# Side-chain changes in a minibinder against a Nocardia type VII secretion system-associated protein

The starting design is a 63-residue minibinder that lays its first strand alongside a strand of its target, a type VII secretion system-associated protein from Nocardia. All structures and binding outcomes here are predictions, with no affinity measurements behind them.

Target sequence: MTEQSNGNDAEWLFLIDPGWQPADEDDRPPAHAVLGGWFVDTHGTAGEFQPNPDYHPADEGPFIDPIDATLRLVLEKRAEPGQLLATLRGAVVGVAVDENGNPVVAASPDQIPCVLVTSAPEHRRHAQVEGWTEVSMAELAAALPEEGIDVLINPGAPASMRLLAGAVKAAVAVAT

Starting binder sequence: SNSGDYTDFIDIIIYPDEEDGEIRFGLLVYERDEDGNVVSVKFLREDDPLFEEKLRKLLRLDQ

Computed backbone of the complex, before any changes:
């Protein structure tokens, strides 16, 4: 839901819990169904995600963080793909590391080397690794080679996803 | 992991389109044998007739 009608006004862009469904197109989500939002400036640039302290998850859902929620909304055609890129761009994520602090690279089921990443600490229980280090998505993108190593987000979780290096780099490029 | 199952395993894949660089969604559909080895990999683009069916199967986390 956005109010950018005149093109030069700054406004909020809200992220809705995918478990909440409007009864009709004019229905507005209650405060507890709003995960948070981004403040979008007059140039269309979104700031950092701001969590809503009144949010609590839908009763039936797994743990939902902004990346999980946005991905689900986009796949259900309830949000634009650009919103997922914005969510990824502003994210701080956990990168799996070995006992020496080096990033773990694991083979995907189709034998592509992947860096293992979690969008929130709660997803770390689904992977059996030595440890995690937090990095921004921009830092992750800068550390990736141009090709050949993908990012596997939330391995073992219900909503895991694979990003090719080009997709990761494209997500952060919008912020420059 | 789906160790020990003869079932499809599905990943969401996000990739830049080679022609216009636009970020697109796809699905990687894997089939494993009894020993856990992947024996089949299909890449489904969003316009594939099976995409919606396989996506709904993956998203059955809604049950």
């Amino acid at each position: 839901m956005t109010e950018q009608s005149n093109g030069n006004d700054a406004e909020w862009l809200f992220l809705i819990d995918p478990g909440w469904q409007p009864a009709d197109e004019d229905d507005r989500p209650p405060a507890h169904a709003v995960l948070g939002g981004w403040f979008v400036d007059t140039h269309g640039t979104a700031g950092e995600f701001q969590p809503n302290p009144d949010y609590h998850p839908a009763d039936e859902g797994p743990f939902i963080d902004p990346i999980d929620a946005t991905l689900r909304l986009v796949l259900e055609k309830r949000a634009e793909p650009g919103q997922l890129l914005a969510t990824l761009r502003g994210a701080v994520v956990g990168v799996a590391v070995d006992e020496n602090g080096n990033p773990v690279v694991a083979a995907s089921p189709d034998q592509i080397p992947c860096v293992l990443v979690t969008s929130a600490p709660e997803h770390r229980r689904h992977a059996q690794v030595e440890g995690w280090t937090e990095v921004s998505m921009a830092e992750l993108a800068a550390a990736l080679p141009e090709e050949g190593i993908d990012v596997l987000i939330n391995p073992g979780a219900p909503a895991s996803m694979r990003l090719l290096a080009g997709a990761v780099k494209a997500a952060v490029a919008v912020a420059t | 992991s789906n160790s020990g199952d003869y079932t499809d395993f599905i990943d969401i894949i996000i990739y830049p389109d080679e022609e216009d660089g636009e970020i697109r969604f796809g699905l990687l559909v894997y089939e494993r044998d009894e020993d856990g080895n992947v024996v089949s990999v299909k890449f489904l683009r969003e316009d594939d007739p099976l995409f919606e069916e396989k996506l709904r199967k993956l998203l059955r986390l809604d049950q």

Binder residues Ile12 and Ile14 make backbone hydrogen bonds to the target, both with Arg162 and Ile14 also with Leu164, while the binder's Ile13, Tyr15 and Pro16 gather around that leucine. From the binder's second strand, Ile23 and Phe25 reach nonpolar residues on the target's helices, and Leu55 of the binder's helix meets target Leu75. Binder Tyr30, Val38 and Val41 face the target loop at Pro109 and Asp110. Each candidate is made from, and compared with, the parent sequence, meaning the best design so far.

1. Binder Ile13, on the first strand, lies against target Arg162 and Leu164; what does I13D do? Computed binding goes down sharply, and no reliable bound arrangement emerges. Aspartate might seem a natural partner for arginine, but losing nonpolar contact with the leucine and the arginine's stalk probably costs more than the charge returns.

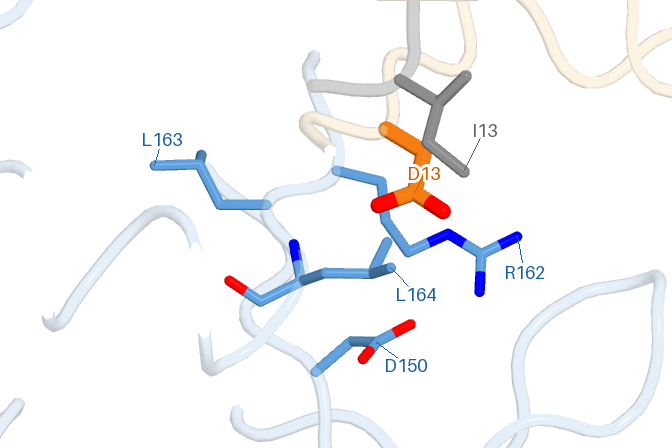
I13D is overlaid on the parent's pose near target Asp150, Arg162, Leu163 and Leu164, with the old side chain gray, the new one orange and target residues blue. In every panel, a dashed line is a polar contact in that particular model; the text follows the consensus of the predictions, so the two can differ.

2. How does Y15Q fare, given that binder Tyr15 rests on target Leu164? The candidate is a far poorer predicted binder, with no dependable placement on the target. Glutamine can form hydrogen bonds as tyrosine can, but it lacks the broad ring that seems to cover the leucine.

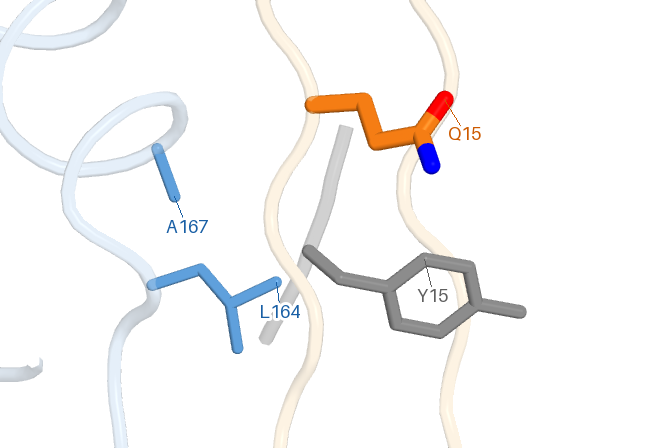
Y15Q is laid onto the parent's pose beside target Leu164 and Ala167.

3. Binder Asp11 only grazes target Pro109 and Ser160, whereas Ile14 sits in the strand pairing and contacts target Leu163; what follows from D11N with I14N? Predicted affinity is much lower, and the complex is too uncertain to read. A polar side chain facing Leu163 is a plausible cause, although this candidate cannot separate the two changes.

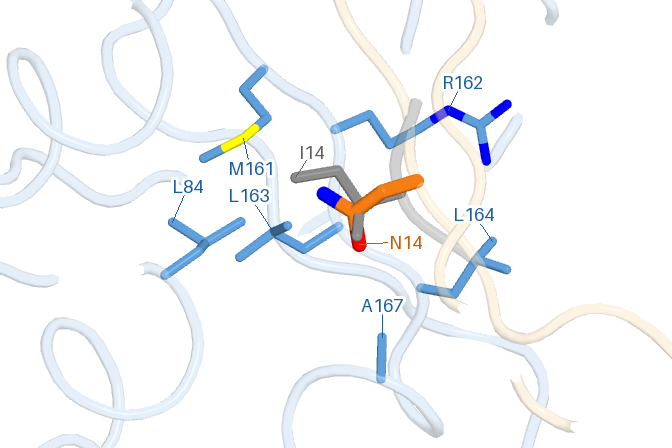
I14N is shown among target Leu84, Met161, Arg162, Leu163, Leu164 and Ala167.

4. What if I13F sets an aromatic ring where the binder's isoleucine meets target Arg162 and Leu164? The change is computed to be unfavorable, and the binder finds no well-defined seat. Nonpolar character alone appears insufficient here. Isoleucine's compact shape may matter, as may its branching at the beta carbon, which suits a strand.

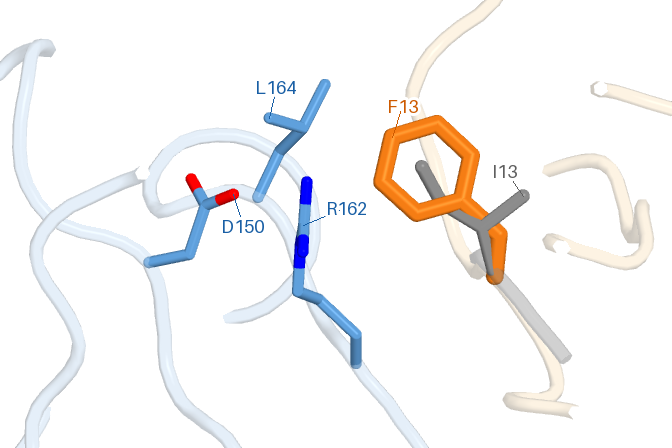
I13F appears with target Asp150, Arg162 and Leu164.

5. Y15I trades the binder's ring on target Leu164 for a branched aliphatic side chain; which way does the prediction move? Computed binding goes down steeply, leaving no trustworthy docking. Since isoleucine is both nonpolar and comfortable in strands, the loss suggests that tyrosine's reach or flat face is what counts.

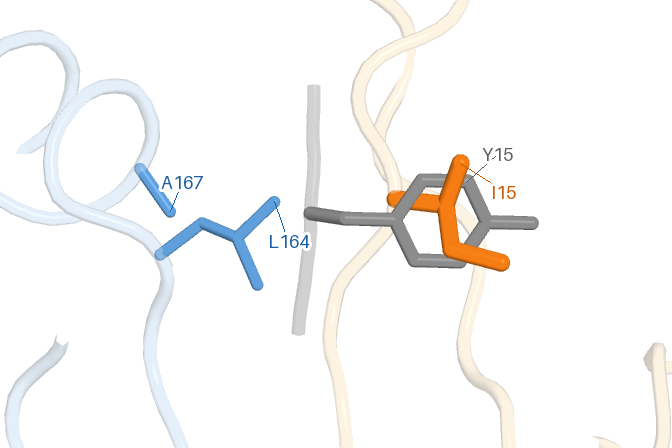
Y15I is superimposed on the parent's pose next to target Leu164 and Ala167.

6. Binder Tyr15 touches target Leu164, and binder Ile23 nestles among target Leu85, Ala167 and Ala170; what comes of Y15L with I23V? The pair is predicted to be strongly deleterious, and its contacts cannot be assigned reliably. Removing the ring and shortening the isoleucine may each thin the nonpolar packing, in unknown shares.

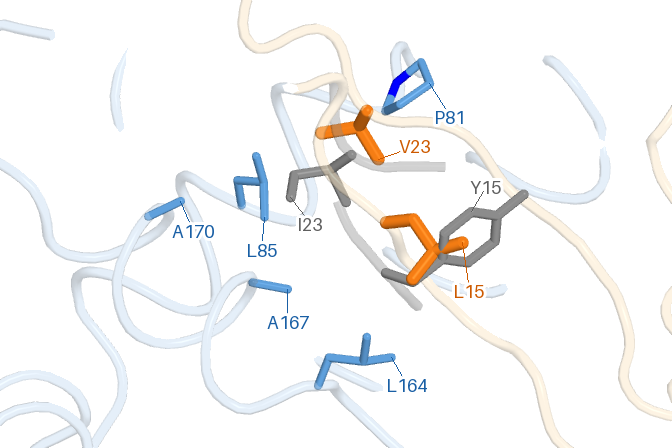
Y15L and I23V are drawn with target Pro81, Leu85, Leu164, Ala167 and Ala170.

7. What is the effect of I12V, which trims a carbon from the binder side chain lying against target Leu75 and Met161? Predicted affinity is higher, and this candidate becomes the parent sequence. Val12 keeps the backbone hydrogen bond to target Arg162 and contacts Leu71 and Leu75, while binder Leu59 now reaches target Arg72. The smaller side chain may let the neighboring surfaces settle together while still favoring a strand.

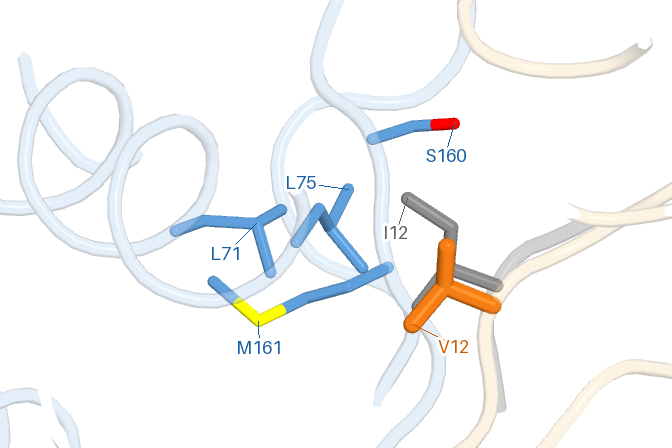
I12V is seen beside target Leu71, Leu75, Ser160 and Met161.

8. In the parent sequence, binder Phe25 contacts target Val74 and Pro81, and binder Val41 contacts target Asp110; how do F25V and V41K fare together? Computed binding goes up, and both changes are carried forward. Val25 only brushes target Val74 and Leu75, and Lys41 lies against Asp110. Binder Ile14 gains target Leu84 and binder Leu28 gains Asp110, while Ile13 leaves target Leu164 and Tyr30 loses its hydrogen bond to target Arg162. A positive charge near the aspartate could help, as could repacking once the ring is gone, but neither change is tested alone.

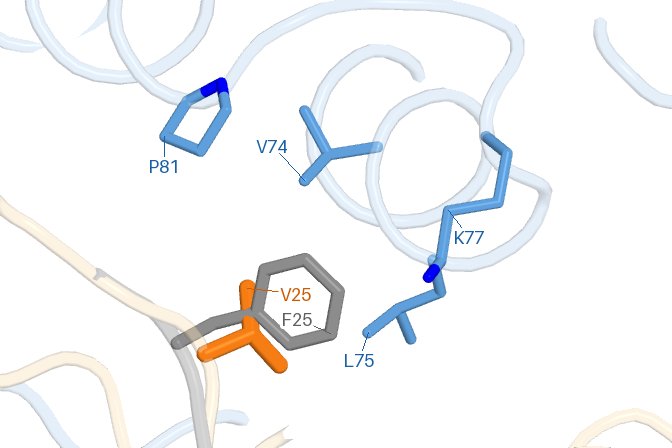
F25V is shown with target Val74, Leu75, Lys77 and Pro81.

9. Binder Tyr30, on the second strand, leans on target Pro109; what happens with Y30V? The result is a much poorer predicted binder. Val30 scarcely reaches the proline and binder Val38 loses it, although binder Phe9 picks it up and Pro16 gains target Ala167. Aromatic rings often stack well against proline, and valine is probably too short to substitute.

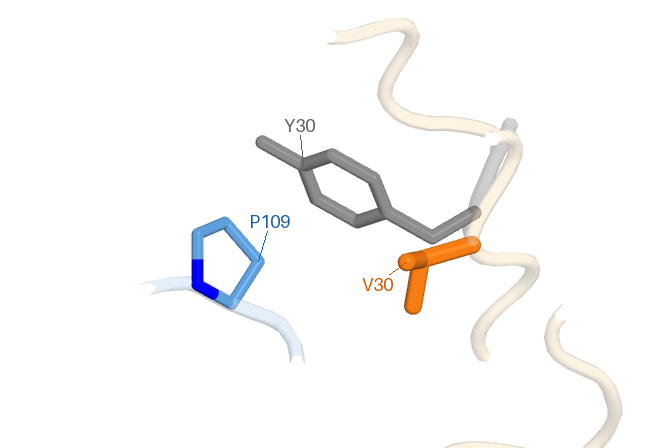
Y30V is pictured next to target Pro109.

10. What does Y15M do, placing a long, flexible side chain where the binder's tyrosine covers target Leu164? Predicted affinity is far lower, with no convincing bound structure. Methionine joins glutamine and isoleucine as a poor single replacement, which points to a need for tyrosine's rigid ring, though a role for its hydroxyl cannot be excluded.

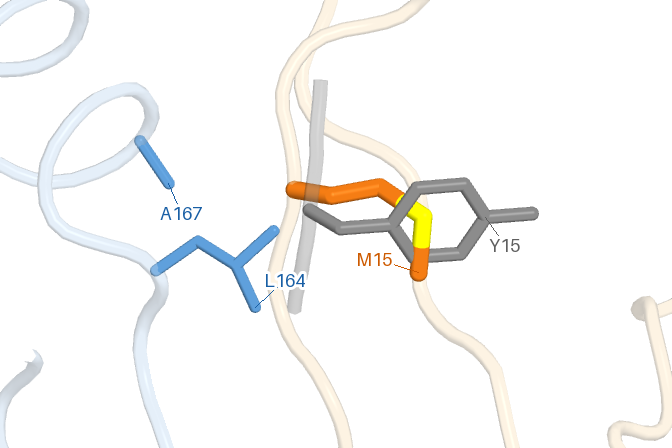
Y15M appears beside target Leu164 and Ala167.

11. Binder Ile14 now touches target Leu84 and Leu163, with its backbone bonded to Arg162 and Leu164; how is I14Q received? It is computed to be highly unfavorable, and the binder's position becomes uncertain. The likely problem is an amide set among leucines, where it would shed water without finding hydrogen-bond partners.

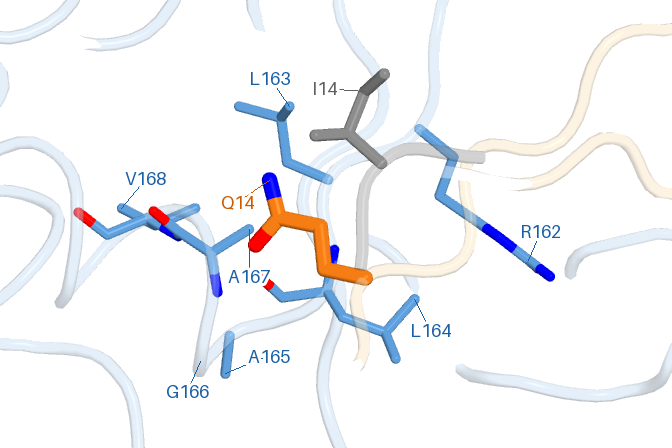
I14Q is overlaid on the parent's pose along target residues Arg162 through Val168.

12. What results when Y30L puts leucine in place of the binder ring that meets target Pro109? Computed binding goes down by a wide margin. Leu30 touches both Pro109 and Asp110, yet binder Val38 again parts from the proline, and a salt bridge between binder Glu46 and target Lys77 disappears. Tyrosine may organize this corner of the interface in a way that aliphatic contact does not reproduce.

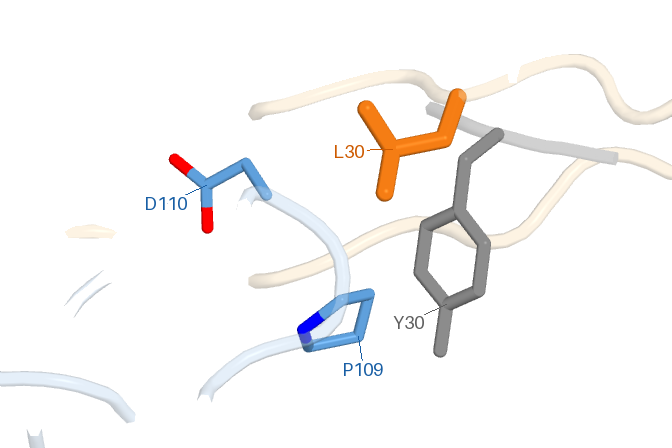
Y30L is drawn with target Pro109 and Asp110.

13. Binder Ile13 lies along target Arg162, and Ile14 against target Leu84 and Leu163; what do I13Q and I14V do together? They are predicted to be strongly deleterious. Gln13 hydrogen-bonds to Arg162 and touches both it and Leu164, Val14 keeps the isoleucine's partners, and binder Pro16 loses target Leu164. These contacts do little to explain so large a drop, and either change could be responsible.

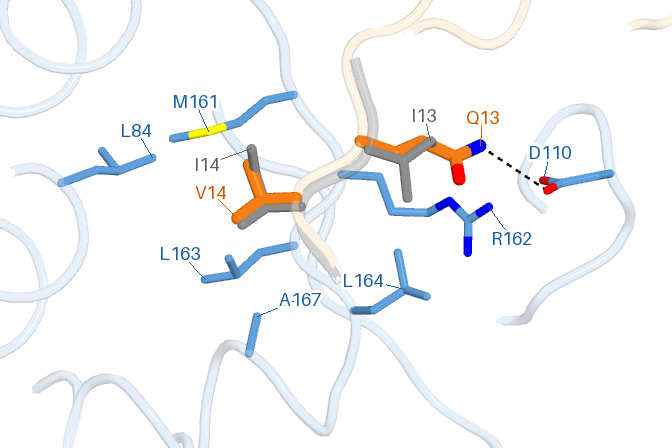
I13Q and I14V are shown amid target Leu84, Asp110, Met161, Arg162, Leu163 and Leu164.

14. In the current parent sequence, binder Val12 meets target Leu75 and Met161, and binder Leu28 meets target Pro109 and Asp110; what about V12I with L28I? Predicted affinity is lower. Ile12 keeps the same partners, but Ile28 only skims Asp110 and Arg162. Binder Phe9 gains Pro109, and binder Asp11 forms a salt bridge with target Arg162 while coming close to the like charge of Asp110. Undoing the earlier trim at position 12 may contribute, along with looser packing at 28 and that repulsion.

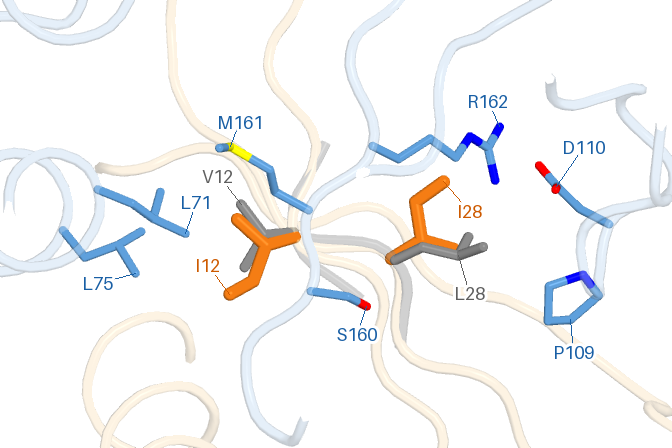
V12I and L28I appear with target Leu71, Leu75, Pro109, Asp110, Met161 and Arg162.

15. How does the interface respond to V12W, which brings tryptophan to the binder site facing target Leu75 and Met161? The candidate is a far poorer predicted binder. Trp12 retains those neighbors and the backbone bond, and binder Asp11, Ile13 and Ile14 add contacts, but Pro16 loses target Leu164 and Leu28 loses target Asp110. The bulky ring plausibly shifts the binder's sheet, consistent with valine doing better than isoleucine here.

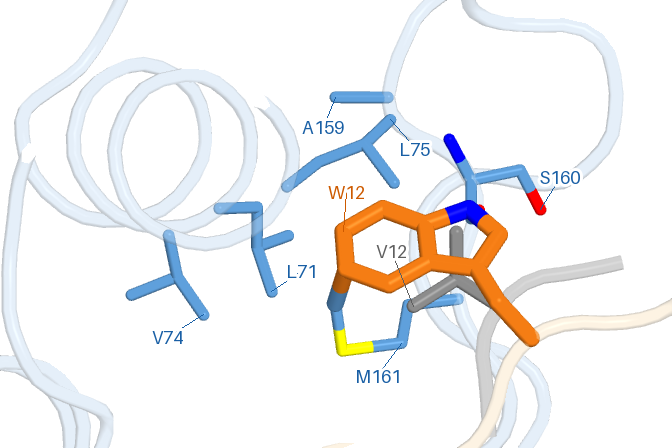
V12W is seen among target Leu71, Val74, Leu75, Ala159, Ser160 and Met161.

16. What does I14N do on its own, replacing the binder isoleucine that contacts target Leu84 and Leu163? Computed binding goes down heavily, and no clear binding mode remains. This echoes I14Q and supports the inference that the site needs a nonpolar side chain. Asparagine's low preference for strands may add to the cost.

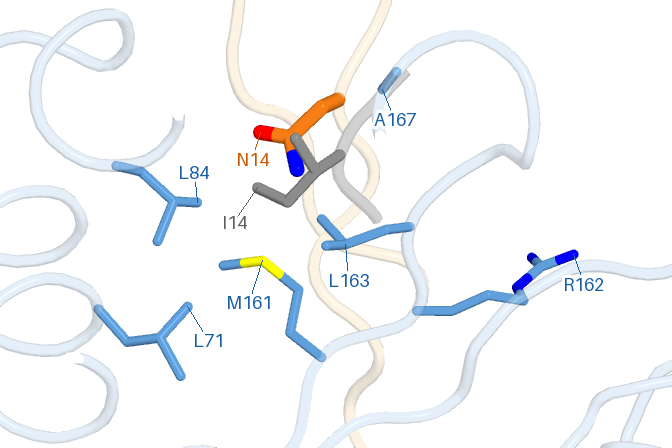
I14N is pictured with target Leu71, Leu84, Met161, Arg162, Leu163 and Ala167.

17. Binder Asp62, near the end of the helix, has no lasting contact with the target; what does D62M bring? The change is predicted to be beneficial and enters the parent sequence. Met62 reaches target Arg72 and Leu75 on a helix, and Pro158 and Ala159 on a loop. A flexible nonpolar chain probably fills the space between them, extending the interface where a short, charged aspartate offers little.

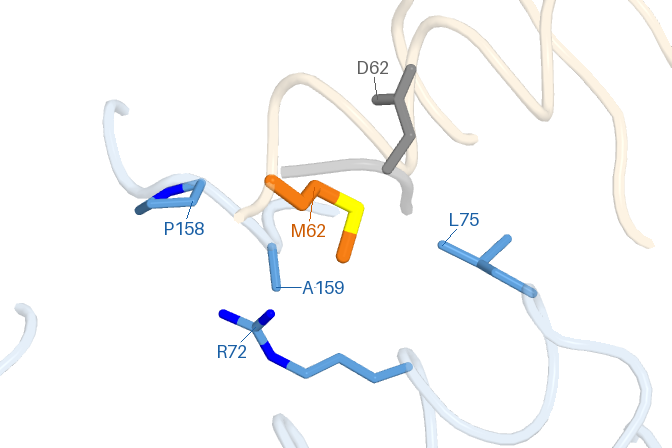
D62M is shown near target Arg72, Leu75, Pro158 and Ala159, with the earlier binder laid onto the candidate's pose.

18. Binder Tyr30 rests on target Pro109, and Met62 spans target Arg72, Leu75, Pro158 and Ala159; how do Y30I and M62W compare with them? The combination is computed to be unfavorable. Trp62 keeps methionine's partners and adds a hydrogen bond to the Pro158 backbone. Ile30 touches Pro109 and Asp110 and binder Phe9 gains the proline, but binder Val38 and Lys41 lose hold of that loop. The other replacements of Tyr30 make it the likelier source of the loss, leaving tryptophan's own effect unknown.

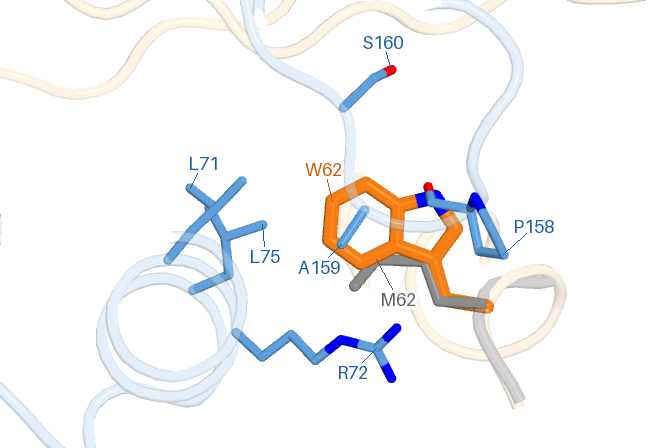
M62W is drawn among target Leu71, Arg72, Leu75, Pro158, Ala159 and Ser160.

19. What follows from I23E, at the binder position surrounded by target Leu85, Ala167 and Ala170? Predicted affinity is much lower. Glu23 keeps only Leu85, binder Pro16 loses target Leu164, and Met62 loses target Arg72. Target Asp110 gains a hydrogen bond from binder Tyr30 and a salt bridge from Lys41, but these apparently cannot offset placing a charge on a nonpolar patch.

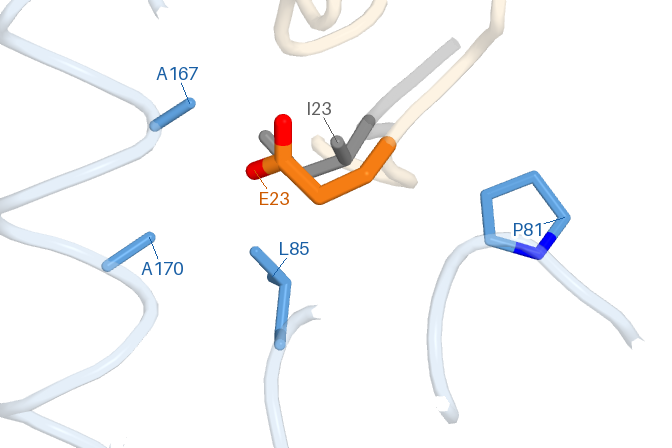
I23E appears beside target Pro81, Leu85, Ala167 and Ala170.

The best design overall is candidate 17, which carries I12V, F25V, V41K and D62M. It is a far better predicted binder than the starting design, and its interface is modelled with confidence.

Final binder sequence: SNSGDYTDFIDVIIYPDEEDGEIRVGLLVYERDEDGNVVSKKFLREDDPLFEEKLRKLLRLMQ

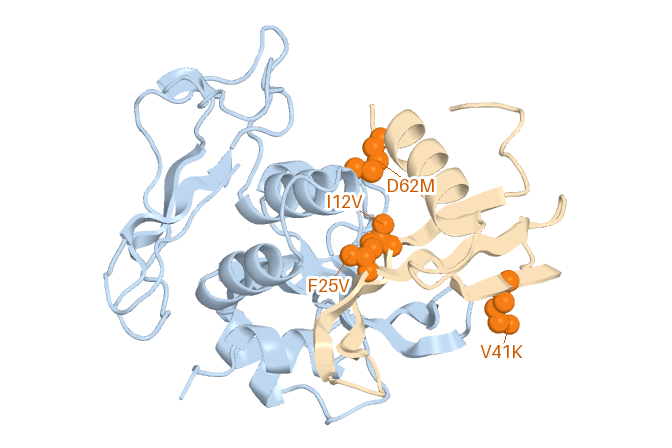
The whole final complex shows the target in pale blue and the binder in pale orange, with side chains that differ from the start as orange spheres.

The predictions favor a binder whose first strand pairs with the target backbone at Arg162 and Leu164 and surrounds that pairing with well-fitted, largely nonpolar side chains. On the binder, this means a small valine at 12 by target Leu75 and Met161, isoleucine at 13 along Arg162, isoleucine at 14 against Leu84 and Leu163, and tyrosine at 15 over Leu164, which the unvaried Pro16 also touches.

Beyond that strand, they favor isoleucine at binder position 23 for target Leu85, Ala167 and Ala170, tyrosine at 30 for target Pro109, and a long nonpolar residue such as methionine at 62 between target Leu75 and Pro158. Binder Val25 and Lys41 are favored as a pair, with the lysine beside target Asp110. The binder's helix also sets Leu55 and Leu59 against target Leu75 and pairs Glu52 with target Lys77, though no candidate varies these.

The predictions disfavor polar or charged side chains at binder positions 13, 14 and 23, large rings at 12 and 13, and nonaromatic replacements for Tyr15 or Tyr30. Several poorer predicted binders gain hydrogen bonds or salt bridges, so the fit of the nonpolar surfaces appears to matter more to this target than added polar contacts.